The target was the DUF7668 domain-containing protein from Pseudoalteromonas.

Target sequence: MKEKVSVVKDEYHQQKIPSIWRKTFEQIIESFVNQDYNLNEAIDSVGSISDSLASYIKENIEEFDETLVSLPQETWDTSVCQWMESYWEVLIDLYTLESGLCDLVLSIRVYERSESYYFEVQSLHIP

Starting minibinder sequence: RERRREMLERIEYYLSEAAELFRRLLSSDDYDAAEAVREIRRNFFIALHLAKRLIREEEEEARRQ

Here is the predicted structure of the unmutated complex.
Amino acid sequence: MKEKVSVVKDEYHQQKIPSIWRKTFEQIIESFVNQDYNLNEAIDSVGSISDSLASYIKENIEEFDETLVSLPQETWDTSVCQWMESYWEVLIDLYTLESGLCDLVLSIRVYERSESYYFEVQSLHIP
Amino acid sequence: RERRREMLERIEYYLSEAAELFRRLLSSDDYDAAEAVREIRRNFFIALHLAKRLIREEEEEARRQ
Repeated sequence: MKEKVSVVKDEYHQQKIPSIWRKTFEQIIESFVNQDYNLNEAIDSVGSISDSLASYIKENIEEFDETLVSLPQETWDTSVCQWMESYWEVLIDLYTLESGLCDLVLSIRVYERSESYYFEVQSLHIP
Repeated sequence: RERRREMLERIEYYLSEAAELFRRLLSSDDYDAAEAVREIRRNFFIALHLAKRLIREEEEEARRQ
């Protein structure tokens, strides 16, 4: 069993994705794989996605013209987060059937709430 | 090589954006300092991620050759 990655508040250094957040990111991408860009099937502790952001995400995926796949374990080797004094900025590397690791990235902000976490999707695009 | 050049140009973009935000913060512009610092950090964060990804790809390519 691999070592757990803890949550770190360090404004100066990128960190690996904490182990406790990984299931949430997998669920978000699974919704997008199933073309639920609004997150109409609610995910615990994840904010809804506005119609305008959902349309933007859909367009970016469709213009990339490859088949987005469920997050593989390899994404945790390269995906990163960093503390921004009141939230973490997160970049999750994405995979397609055709390319494996591709240029698309899921951008998320994570907020701490009374020893729990709240996740807000910011974008899915080529940074 | 074309993709690598494009990623380097995006890295330059994010670093340049951070530098401009830093200049505005220091030049007595009437600017929300906390928000400016967060934006600077975000631009460095993105640039560093892209740079690390290029380094990883270069290492993988070298092993195949």

All structures and outcomes described here were predicted by computation, and none was measured in the laboratory.

The first candidate carried F44L, in helix 2 of the binder, and it outperformed the starting design in silico. Neither phenylalanine nor leucine made a lasting contact with the target, so the contacts did not explain the gain. The smaller side chain may have suited the binder's own packing better. F44L was kept, and this candidate became the baseline.

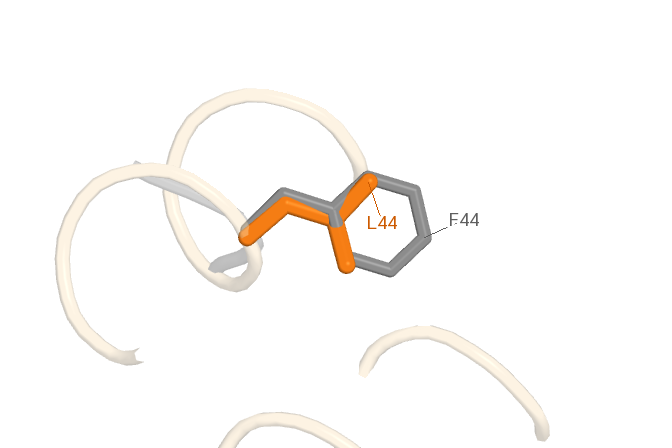
The F44L swap, with the old side chain in gray and the new one in orange; target residues, blue in other close-ups, were too distant to draw. These views use one predicted model apiece and draw its polar contacts as dashes; the text follows the consensus of the predictions, so the two can differ.

The swap R53K, further along helix 2, left predicted affinity about the same. Arginine had formed salt bridges with target D93 and D103, rested against L101 and donated a hydrogen bond to the backbone of C102. Lysine held on to C102 and D103 but gave up D93 and L101. A positive charge near D103 therefore seemed to do about as well as arginine's wider network. The baseline retained R53.

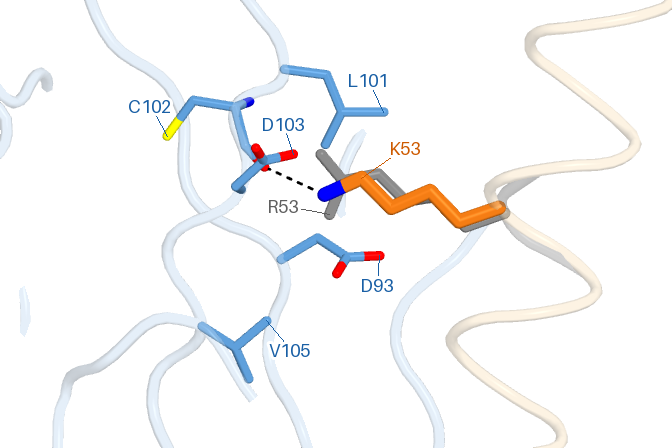
R53K beside target residues D93, L101, C102, D103 and V105.

With Y14V, in helix 1, predicted binding was far weaker. The tyrosine had lain against P127, the target's C-terminal residue, whereas valine found no stable partner. Aromatic rings pack well against proline, and the short, branched valine probably could not span the same gap. Its lower preference for helices may have added to the cost. The swap was discarded.

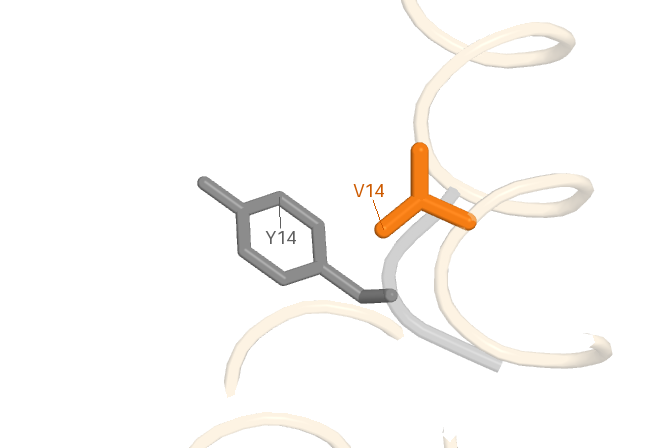
Y14V, with the old binder superimposed on the new pose and no target residue near enough to draw.

The next candidate enlarged a ring in helix 2 through F45W, and predicted affinity decreased sharply. Phenylalanine had nestled among target Q14, V80, C81, Q82, M84, E89, V90 and L91, a surface built mostly from strands. Tryptophan preserved a backbone hydrogen bond to Q14 and most of this packing, but lost M84.

Nearby, binder R38 also came away from target M84, while binder R41 stopped packing against E11 and gained a hydrogen bond to the backbone of W83. These shifts suggested that the larger ring could be housed only by disturbing its surroundings. F45 stayed.

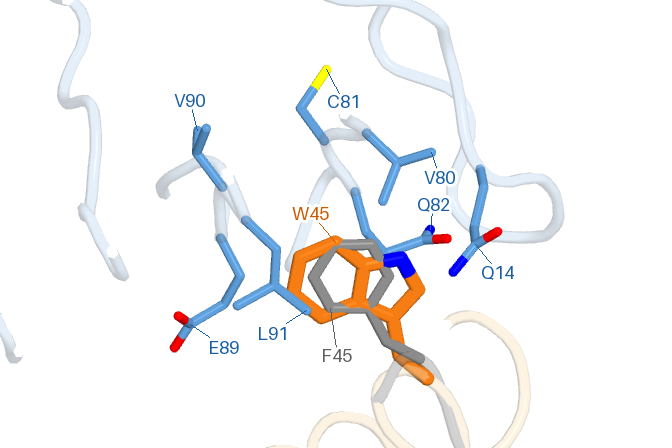
F45W among target residues Q14, V80, C81, Q82, E89, V90 and L91.

R56K, toward the end of helix 2, was predicted to be tolerated, with no clear gain or loss. Both side chains leaned on target T78, and neither formed a salt bridge. Arginine and lysine each carry their charge on a long hydrocarbon stem, which plausibly made them interchangeable for this simple packing role. The baseline was left as it was.

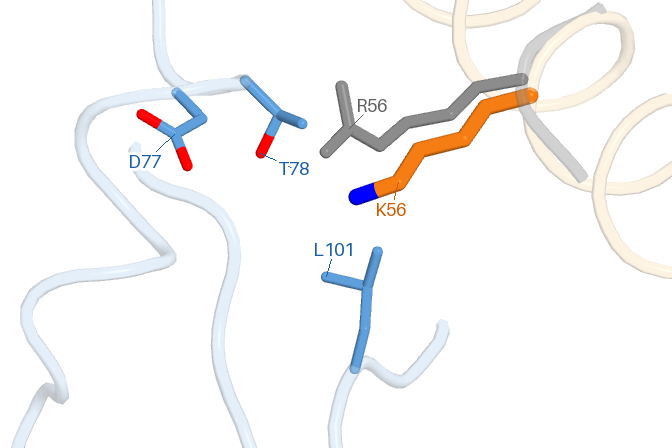
R56K near target residues D77, T78 and L101.

When R41M was introduced into helix 2, the modelled interaction got weaker. Arginine had packed against target E11 and M84 and formed a hydrogen bond to the E11 backbone. Methionine retained only the contact with M84. It could mimic the nonpolar stem of arginine, but its side chain had no hydrogen-bond donor, so the lost link to the E11 loop was the likely cost. The swap was not kept.

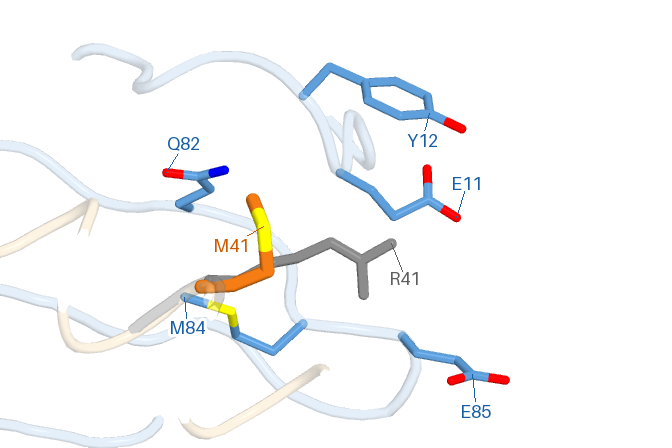
R41M with target residues E11, Y12, Q82, M84 and E85.

The candidate with L48Y, in the middle of helix 2, performed on a par with the baseline in silico. Leucine had rested against target Q14, and tyrosine did the same without picking up another partner. The position apparently had room for a ring but offered little for the extra surface or the hydroxyl to engage. L48 remained in place.

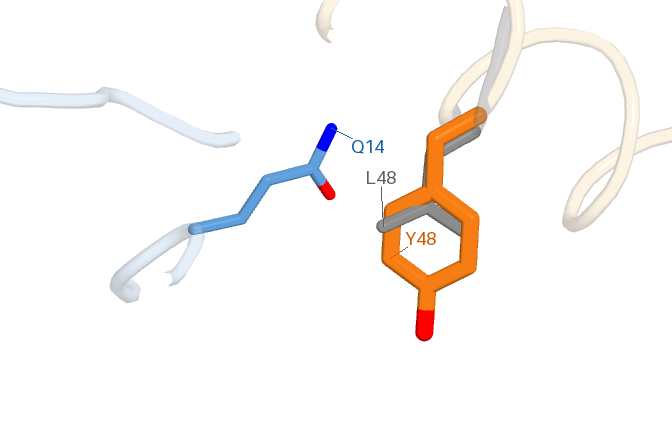
L48Y next to target residue Q14.

F45Y added a hydroxyl to the binder's phenylalanine ring in helix 2 and was predicted to be highly damaging. The tyrosine made new hydrogen bonds to the backbones of target V80, C81 and E89, yet lost the packing against M84 and V90. Binder R38 and R41 shifted as they had with tryptophan, and binder R10 gained a contact with target I126.

Both enlargements of F45 thus fared badly and loosened contact with target M84, which pointed to a site closely fitted to phenylalanine. A buried hydroxyl must also shed its bound water, so new hydrogen bonds need not bring a net gain. The baseline again kept F45.

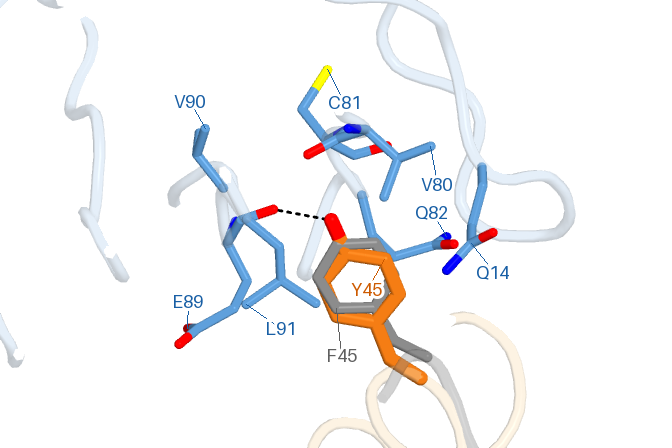
F45Y among target residues Q14, V80, C81, Q82, E89, V90 and L91.

Reversing a charge in helix 2 with R42D decreased predicted affinity. Arginine had packed against target E89 while lying close to the positively charged R109. Aspartate removed that repulsion, but lost the packing and placed its own negative charge near E89. Binder R38 also lost target M84, and binder R41 lost its hold on E11, although binder R10 gained a salt bridge with D103. Complementing E89 appeared to matter more than avoiding R109, and R42 was retained.

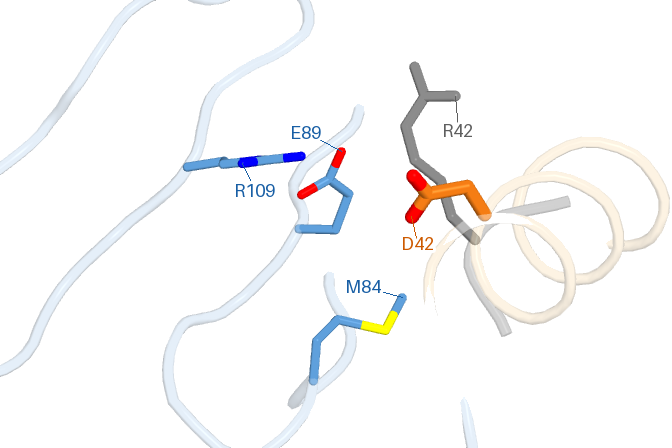
R42D with target residues M84, E89 and R109.

H49Y, one helical turn beyond binder F45, was predicted to be advantageous. Histidine had contacted target V80 and L91 and formed a hydrogen bond with D93. Tyrosine preserved all of these interactions and added packing against D93 and V105. The longer aromatic side chain probably covered this largely nonpolar patch more fully while still offering a donor to the carboxylate. H49Y joined F44L in the new baseline.

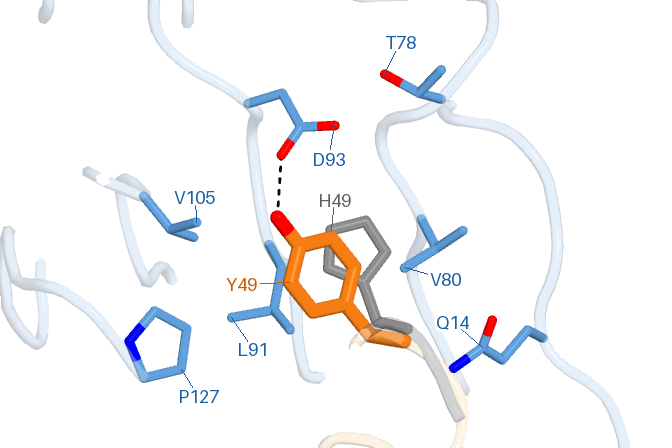
H49Y surrounded by target residues Q14, T78, V80, L91, D93, V105 and P127.

A candidate bearing R4A, near the start of helix 1, underperformed this baseline in silico. Neither residue engaged the target consistently. Elsewhere, binder R41 lost its hydrogen bond to the backbone of target E11 and gained packing against E85. Removing a positive charge may have reduced long-range attraction to the acidic target, but the contacts gave no direct explanation. The swap was dropped.

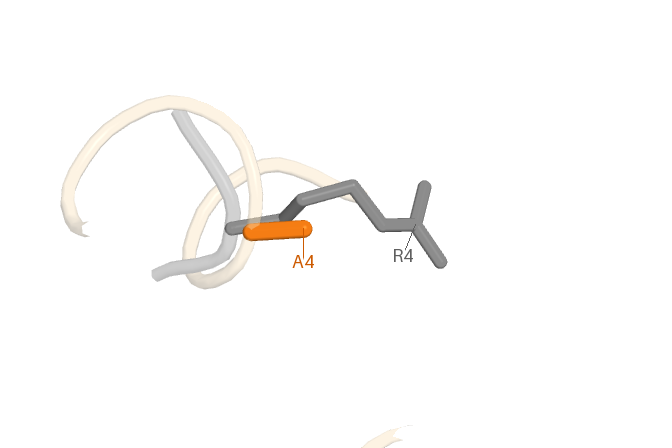
R4A, with no target residue close enough to be shown.

With F22Y, also in helix 1, the modelled interaction was essentially unchanged. Neither ring had a persistent contact with the target. The same added hydroxyl that had been so costly at binder position 45 was tolerated here, presumably because it did not have to fit into the interface. The baseline kept F22.

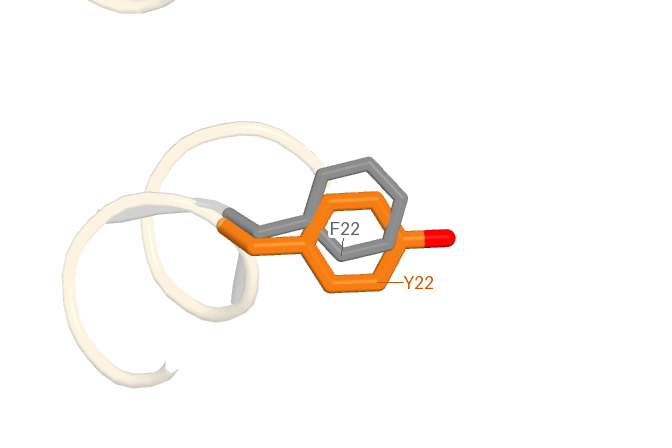
F22Y, with no target residue within drawing range.

R53K was then tried on the baseline containing Y49, and predicted binding was again about as strong as before. Lysine once more kept the bonds to target C102 and D103 while losing D93 and L101. This time binder R41 also gained packing against target E85, and binder E57 came near the like charge of target D103. The repeated result supported the view that either basic residue could serve at position 53. Arginine stayed.

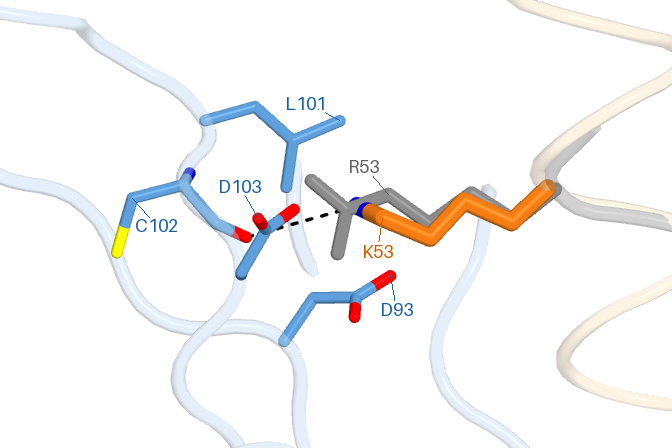
R53K beside target residues D93, L101, C102 and D103.

V37I lengthened a branched side chain in helix 2 and had no appreciable effect on predicted affinity. Neither valine nor isoleucine was in regular contact with the target. Binder R41 picked up packing against target E85, but that contact had already appeared in other candidates without an accompanying gain. The swap was not carried forward.

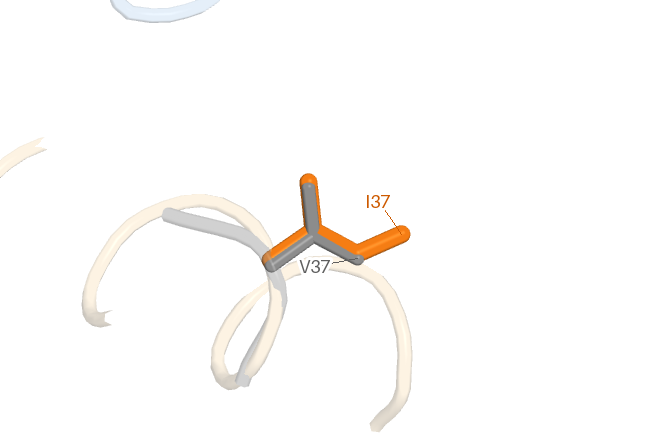
V37I, with no target residue near enough to appear.

The swap I46Q, in helix 2, made predicted binding weaker. Both residues only grazed target L91 and P127, and the differences lay among their neighbours. Binder Y14 lost its packing against P127, binder R42 lost a salt bridge with E89, and binder Y49 came away from V80.

New contacts, from binder R10 and Y49 to target P127 and from binder R42 to M84, evidently did not compensate. The nonpolar isoleucine may have helped to seat the surrounding side chains in a way that the polar, more flexible glutamine could not. I46 was retained.

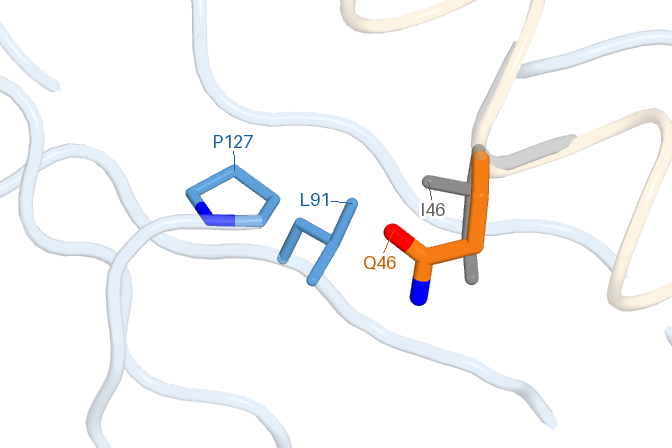
I46Q near target residues L91 and P127.

With Y31E, in the loop between the binder's helices, the candidate underperformed the baseline in silico. Neither side chain maintained contact with the target, so the interface offered no explanation. Tyrosine may have supported the turn, or the added negative charge may have been unfavorable toward an acidic target. The swap was set aside.

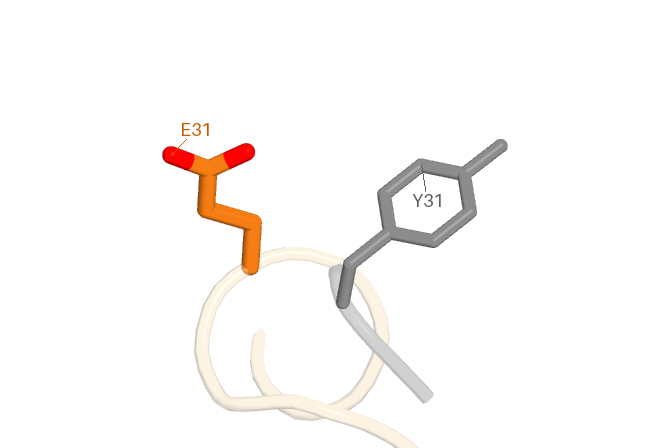
Y31E, with no target residue close enough to draw.

The best design overall combined F44L and H49Y. It far outperformed the starting design in silico, and its interface was predicted with confidence.

Final minibinder sequence: RERRREMLERIEYYLSEAAELFRRLLSSDDYDAAEAVREIRRNLFIALYLAKRLIREEEEEARRQ

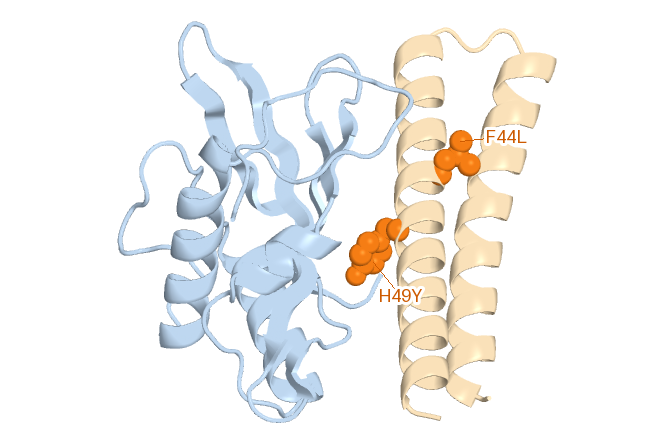
The whole final complex, with the target in pale blue, the binder in pale orange and the changed side chains, L44 and Y49, as orange spheres.

Taken together, the predictions favored a binder that laid aromatic side chains from helix 2 across the target's strands. Binder position 45 called for phenylalanine, fitted against the surface around target V80, Q82, M84 and L91. Position 49 did better with tyrosine than histidine, reaching target V105 while keeping a hydrogen bond to D93. From helix 1, Y14 supplied a ring against target P127. In supporting roles, the predictions preferred isoleucine to glutamine at binder position 46 and leucine to phenylalanine at position 44.

Around this center, the models favored basic side chains facing the target's acidic residues: binder R41 at E11 and E85, R42 at E89, and either arginine or lysine at position 53 near D103. Binder positions 48 and 56 were more permissive, accepting tyrosine and lysine respectively. Binder R3, R10, R38 and K52 also contacted the target but were never varied, so their requirements remained unknown.

The predictions argued most strongly against enlarging binder F45 or shortening Y14 to valine. They also disfavored removing the hydrogen-bonding tip of R41, placing an acid at position 42, and treating R4 and Y31 as freely replaceable merely because they lay away from the target.